Substitutions in a nanobody against nuclear hormone receptor-like 1

Target, nuclear hormone receptor-like 1 from Rhabditida (possibly a single domain of it): MPSYMEDGQVCVVCGDTATGLHYRAITCEGCKGFFRRTSQRHISYICKAEEKCEINKQTRNVCQRCRYLKCIEAGMSADLVLNEEERVQKTRTDQRKS

Starting nanobody (VHH): QVQLVESGGGVVQPGRSLRLSCAASGFISGYGGMGWYRQAPGKQRELVASIGIILGTTNYADSVKGRFTISRDNSKNTMYLQMNSLKPEDTAVYYCAKIQGVFVPIADYWGQGTQVTVSS

Computed backbone of the complex, before any changes:
């Protein structure tokens, strides 16, 4: 997709409305959260097809493996997820919630 | 280990076309992207185009949109840059790179470069 500066940004992973730069890529909240959870929990997904599933706003929940691959292909960084987690934990050190 | 070898550079007249190739050896099926960069004399190296390794998402610098097309052939482990409507300002050494992401053009590995000269 060509970049177009007149309108709001779109998620480079799925094309939904972007909410900002998250972990080095312009993404929606859904792809931000998906990538954060995957990285924090070290989840490994399996694609039931050929790791070439189309990821868009309507299909992004169909194949988690390909959604993750597209996050990584875009350049999202798991290290930034972990650094964010450390910073958040220091901010909340006087409250413990599961 | 990744080794990247560019080819296809040369001297052409304005308005003509060239196709650059980047052959990767030892290339690991993986994540992130590949990119073409260029560096003209006295200027900083700049990203021209990038492409994702698995899904083939593309990204282009504004200065080349509509004129250049990046592509890849997974079966040959080769990336291409089709350069149409060449202008003198496209004169540069063009480098193939393995980059951390299509939208994160931080190169981990570089080729040696191929010269493209556009002149009358």

The site centered on a target helix bearing Leu69, Lys70, Ile72, Glu73 and Ala74, flanked by the loop residues Val12, Arg24 and Gly75. At the start, the nanobody's CDR1 leaned on the helix, CDR2 hydrogen-bonded to target Glu73, and CDR3 bonded to the backbone at the helix end while covering the flanking residues. Numbering is sequential along each chain and follows no antibody scheme.

All structures and effects on binding were computed, not measured. Each step altered the incumbent, meaning the best design up to that point, and every substitution was in the nanobody.

The first step, G52R, replaced a CDR2 glycine that only grazed target Glu73. It was predicted to be very harmful. The variant could not be placed reliably on the target, perhaps because a side chain here crowds the loop that surrounds the glutamate.

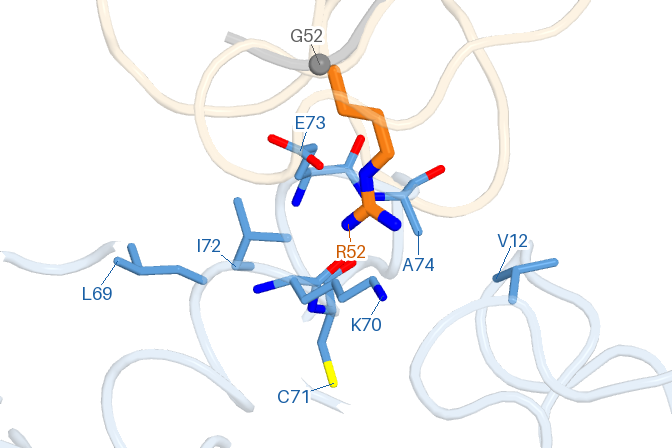
G52R overlaid on the incumbent's pose near target Leu69, Glu73 and Ala74, with the old side chain in gray, the new one in orange and target residues in blue. Here and below, any dashes link polar atoms that lie close in one sampled model; the discussion ignores those that don't recur across predictions.

Next, G52N changed the same glycine, while Q100W replaced a CDR3 glutamine that hydrogen-bonded to target Arg24. The pair was computed to be unfavorable and gave no dependable complex. Crowding in CDR2 or loss of the glutamine's bond could have been responsible.

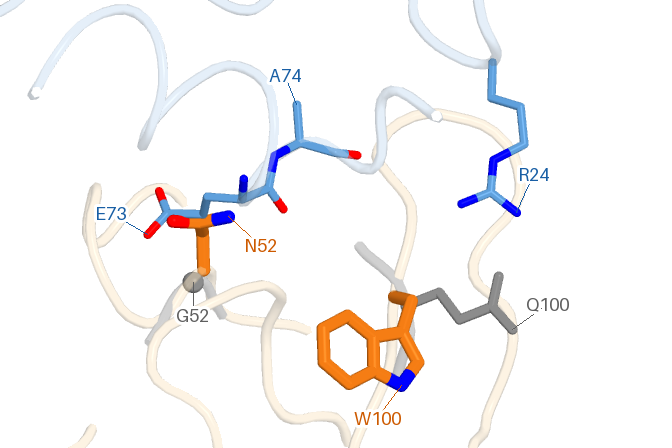
Q100W and G52N overlaid on the incumbent's pose, with target Arg24, Glu73 and Ala74.

G101K put lysine in place of a CDR3 glycine that lightly touched target Glu73, Ala74 and Gly75. This was predicted to be deleterious, and the binding position became uncertain. A side chain here may disturb the way CDR3 lies against the helix end.

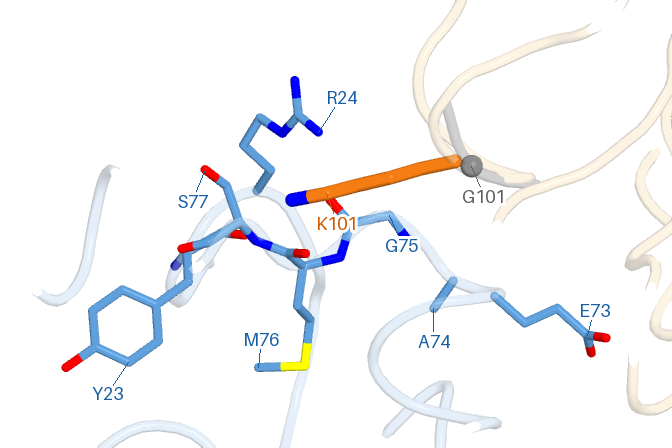
G101K superimposed on the earlier pose, near target Arg24 and Glu73 through Ser77.

G101L tried leucine at that same lightly touching position. It too was predicted to be harmful, with no clear placement. Since charged and nonpolar replacements fared alike, the glycine's small size or backbone freedom probably mattered.

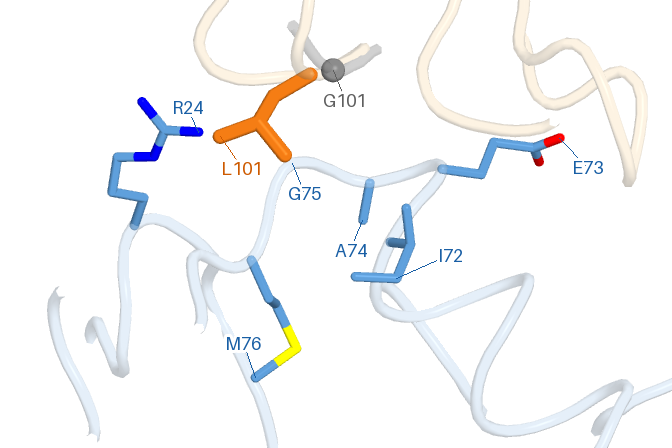
G101L superimposed on the earlier pose, near target Arg24 and Ile72 through Met76.

The following step combined G101Y with Y31M, which replaced a CDR1 tyrosine resting on target Leu69 and Ile72. Together they were computed to be unfavorable. No trustworthy contacts emerged, and the loss of nanobody Gly101 may have been enough to explain the result.

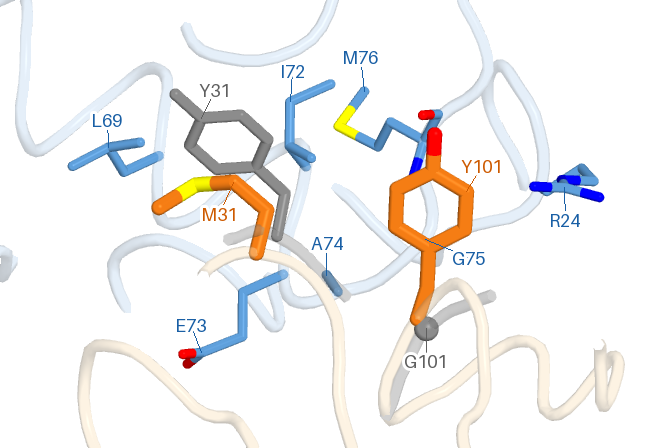
Y31M and G101Y laid onto the incumbent's pose, with target Arg24, Leu69, Ile72 and Glu73.

G56D and Q100D replaced a CDR2 glycine that skimmed target Glu73 and the glutamine bonded to target Arg24. The two aspartates were predicted to be deleterious as a pair, leaving the complex poorly defined. Repulsion between nanobody Asp56 and target Glu73 was one possible cause.

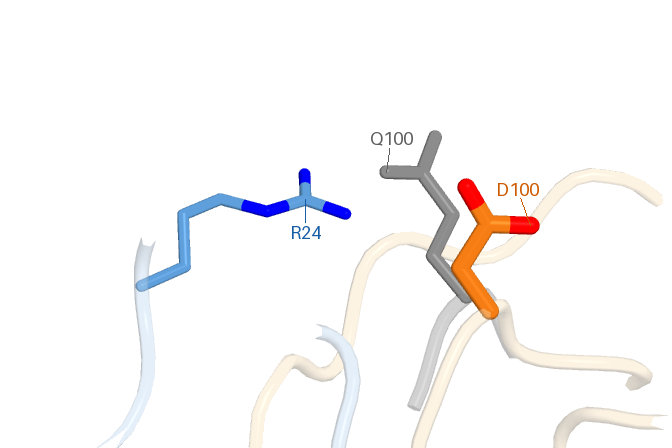
Q100D laid onto the incumbent's pose beside target Arg24.

G32L changed a CDR1 glycine at the fringe of target Ile72 and Glu73, and T57N changed a CDR2 threonine that hydrogen-bonded to that glutamate. This step was computed to be strongly unfavorable. Without a reliable structure, crowding by leucine could not be distinguished from loss of the threonine's bond.

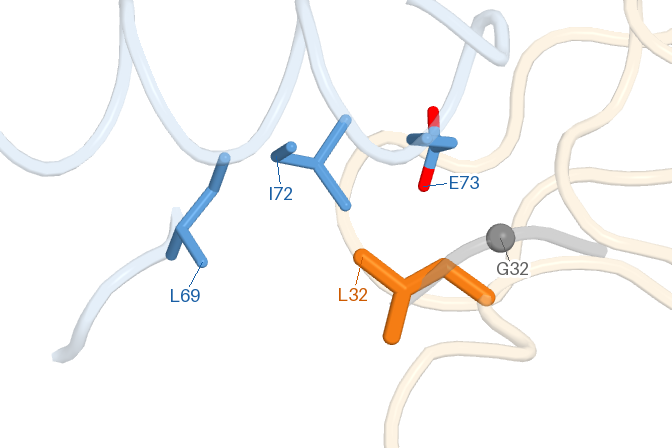
G32L overlaid on the earlier pose, with target Leu69, Ile72 and Glu73.

I54R replaced a CDR2 isoleucine that lay against target Leu69 and bonded through its backbone to target Glu73. The substitution was predicted to be beneficial, and the variant became the incumbent. The arginine kept both contacts and added a salt bridge to Glu51 in a target loop, which apparently outweighed its closeness to the positive target Arg65.

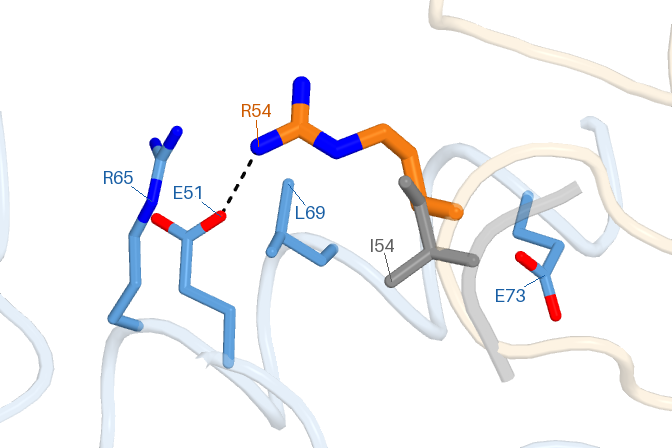
I54R with target Glu51, Arg65, Leu69 and Glu73.

On this background, G56I and G101Y added bulk at two glycines, both in marginal contact with target Glu73 and the second also with Ala74 and Gly75. The combination was predicted to be severely deleterious. No convincing complex formed, possibly because one or both loops could no longer take their earlier shape.

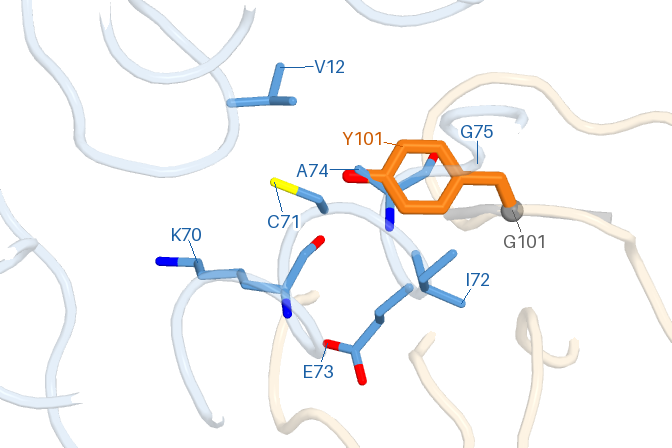
G101Y overlaid on the incumbent's pose, with target Val12 and Lys70 through Gly75.

G32D and G52A replaced another pair of glycines that brushed target Glu73, the first also brushing Ile72. These were predicted to be very harmful, and the placement was again unreliable. An acid near the target glutamate, or even a methyl group at nanobody position 52, may have been poorly tolerated.

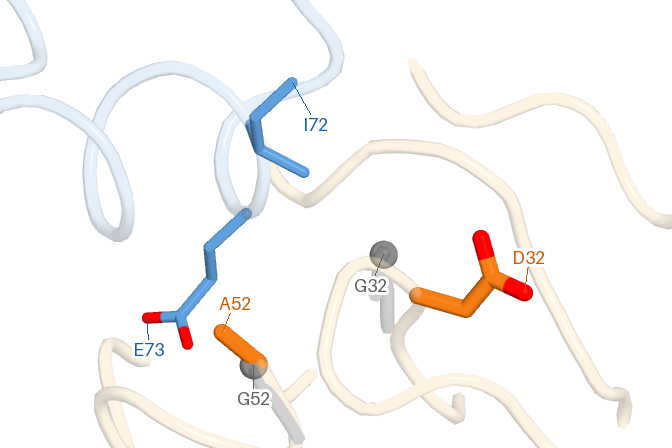
G52A and G32D superimposed on the incumbent's pose, beside target Ile72 and Glu73.

Y31F removed the hydroxyl from a tyrosine then resting on target Ile72, while V104S replaced a CDR3 valine packed against target Arg24 and Gly75. The result was computed to be unfavorable. The phenylalanine contacted target Leu69 and Ile72, but the serine hardly reached the target, making the lost valine packing the likelier cause.

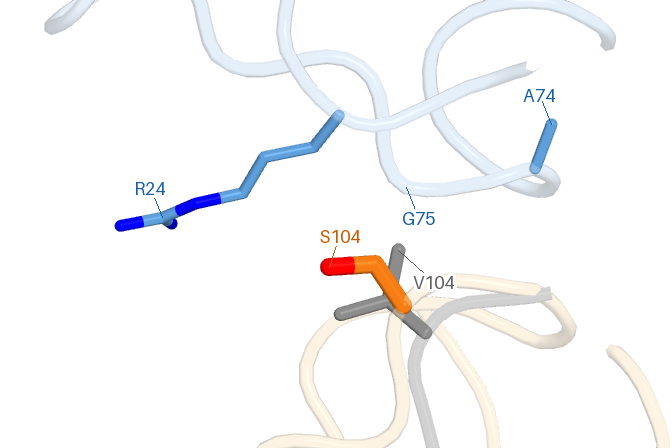
V104S with target Arg24, Ala74 and Gly75.

L55Y and T57L came together in CDR2. The old leucine lay on target Leu69, Lys70 and Glu73, both old residues bonded to that glutamate through their backbones, and the threonine did so through its side chain too. Predicted to be helpful, the pair was carried forward.

Nanobody Tyr55 kept the leucine's contacts, extended to target Glu51, Lys52 and Cys66, and hydrogen-bonded to the Glu51 backbone. Nanobody Leu57 traded the side-chain bond for packing against target Lys70, Glu73 and Ala74. Nearby, nanobody Gly56 gained a backbone bond to target Glu73, and nanobody Arg54 drew away from target Arg65 and Leu69. Broader packing plausibly made up for the lost bonds, including that of nanobody Gln100 to target Arg24, though neither substitution could be credited alone.

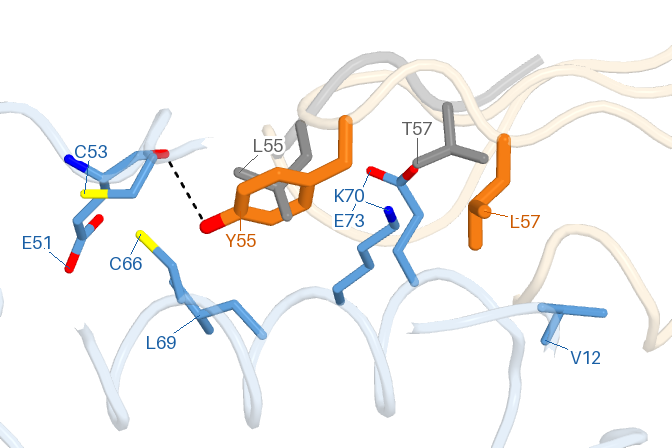
L55Y and T57L with target Glu51, Cys66, Leu69, Lys70 and Glu73.

L57D then put an acid in place of the leucine covering target Lys70, Glu73 and Ala74. It was computed to be highly unfavorable. The packing and backbone bond vanished, and nanobody Tyr55 slipped off target Cys66 and Leu69. The aspartate sat close to target Glu73, so repulsion probably compounded the loss of nonpolar contact.

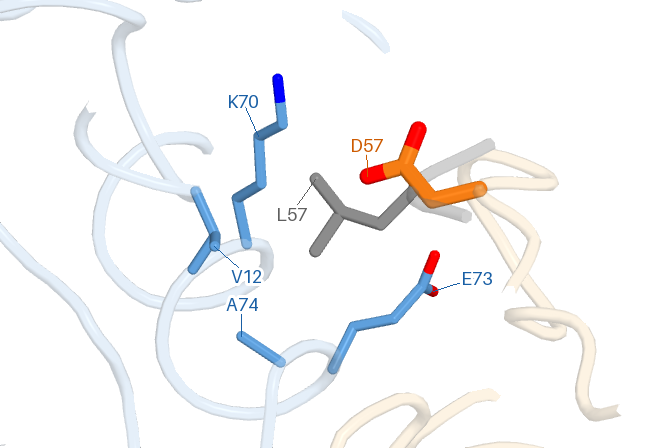
L57D with target Val12, Lys70, Glu73 and Ala74.

I53L changed a CDR2 residue that by then scarcely met target Glu73, and Y55F removed the hydroxyl bonded to the target Glu51 backbone. The pair was predicted to be beneficial and joined the incumbent. Nanobody Leu53 made a backbone bond to target Glu73, while the phenylalanine gave up target Glu51 but kept the ring's other contacts. The hydroxyl thus seemed dispensable, although the gain could have come from either change.

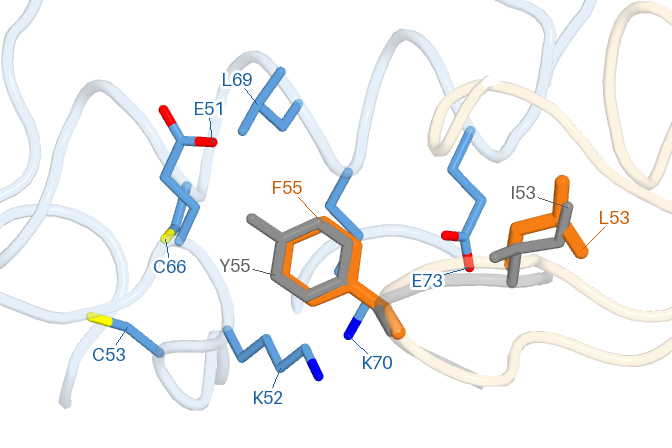
Y55F and I53L with target Glu51, Lys52, Cys66, Leu69, Lys70 and Glu73.

F55M replaced the ring lying on target Lys52, Cys66, Leu69, Lys70 and Glu73, and G101R replaced the glycine by the helix end. This step was predicted to be harmful. Methionine touched the same residues, and the arginine packed against target Ile72, Glu73 and Gly75 and bonded to the Ile72 backbone. Those contacts did not explain the decline, though nanobody Arg54 and Leu57 lost packing on target Glu51 and Lys70, respectively.

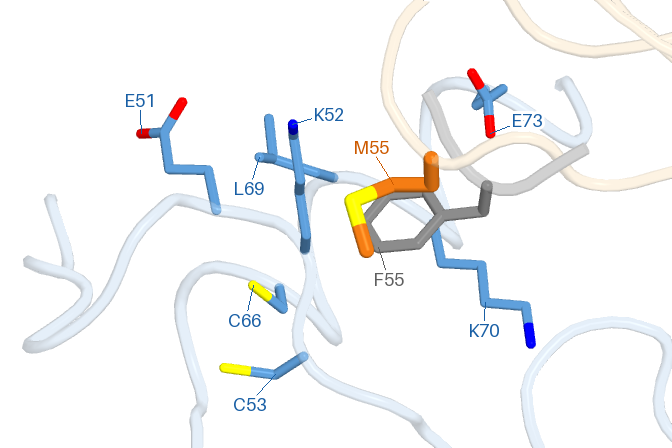
F55M with target Lys52, Cys66, Leu69, Lys70 and Glu73.

G52H and G101T altered the CDR2 glycine grazing target Glu73 and the CDR3 glycine grazing target Glu73 through Gly75. They were computed to be strongly unfavorable, with no credible placement. The result was consistent with a need for glycine at one or both positions.

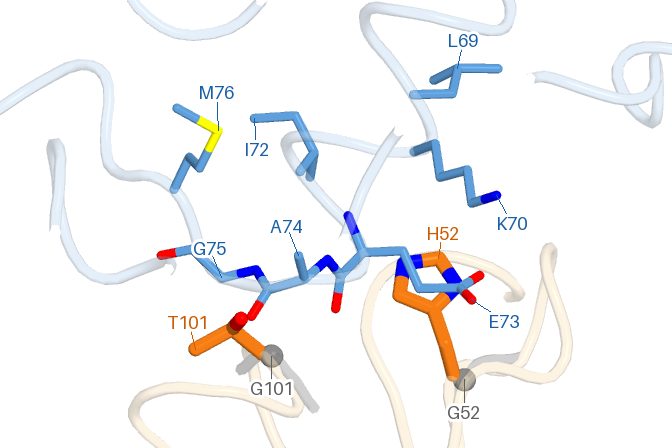
G101T and G52H laid onto the incumbent's pose, near target Leu69, Glu73, Ala74 and Gly75.

F55R exchanged the ring spanning target Lys52 and the helix for a flexible, charged chain. The substitution was predicted to be severely deleterious. The arginine bonded to the backbones of target Glu51 and Cys53 but no longer packed against target Cys66 or Glu73, and nanobody Arg54 ended up near target Arg65. The new hydrogen bonds were apparently a poor exchange for the ring's packing.

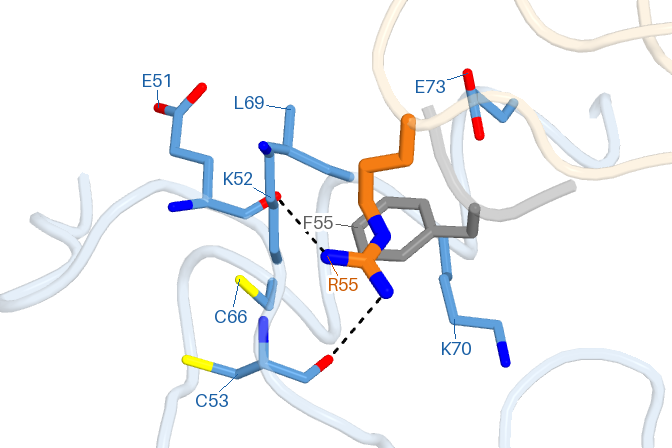
F55R with target Glu51, Cys53, Cys66, Leu69 and Glu73.

Y31I replaced the CDR1 tyrosine, which at this stage leaned on target Leu69. It was predicted to be neutral, so the incumbent kept tyrosine. Isoleucine contacted target Leu69 and Ile72, suggesting that this nonpolar patch did not require an aromatic partner.

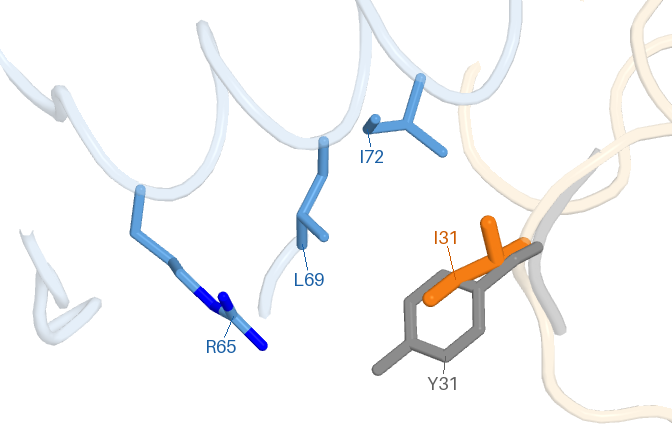
Y31I with target Arg65, Leu69 and Ile72.

G52T replaced the glycine beside target Glu73, and I106A shortened a CDR3 isoleucine in faint contact with target Arg24. The pair was predicted to be very harmful. The alanine had no steady contact. The threonine packed against and bonded to target Glu73, but nanobody Leu53, Gly56 and Leu57 lost their backbone bonds to it. A side chain at nanobody position 52 may therefore displace the glutamate from the loop, which would fit the other variants there.

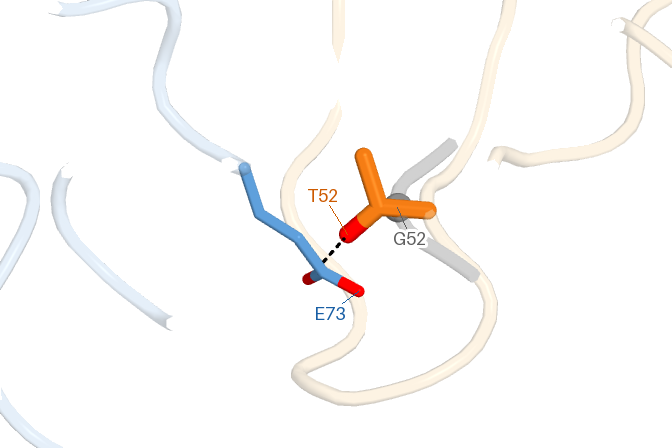
G52T beside target Glu73.

The best design overall carried I53L, I54R, L55F (by way of tyrosine) and T57L, a set computed to be far more favorable than the start, with a confidently predicted interface.

Final nanobody: QVQLVESGGGVVQPGRSLRLSCAASGFISGYGGMGWYRQAPGKQRELVASIGLRFGLTNYADSVKGRFTISRDNSKNTMYLQMNSLKPEDTAVYYCAKIQGVFVPIADYWGQGTQVTVSS

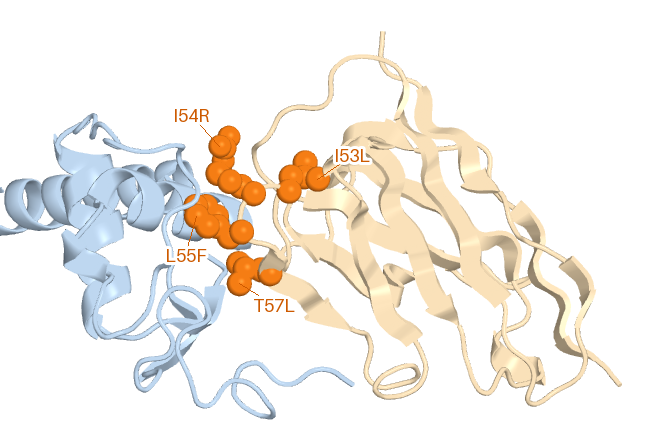
The whole final complex, with the target in pale blue, the nanobody in pale orange and side chains that differ from the start as orange spheres.

The predictions favored a binder that held target Glu73 with the backbone of CDR2 residues 53 to 57. On that loop they favored arginine at 54, reaching target Glu51, an aromatic ring at 55, between target Lys52 and the helix, and a nonpolar leucine at 57, over target Lys70 and Ala74. Leucine at 53 was retained but never tested alone. In CDR3, nanobody Val102 and Phe103, neither of which was varied, bonded to the backbone at the helix end, while nonpolar Val104 covered target Arg24 and Gly75. Nanobody position 31 accepted tyrosine or isoleucine against target Leu69.

The predictions also favored keeping nanobody Gly52 and Gly101, and less certainly Gly32 and Gly56, which were changed only in pairs. They argued against aspartate at 57, arginine at 55 and probably serine at 104, and against new side-chain hydrogen bonds gained at the expense of packing or of the backbone's hold on target Glu73.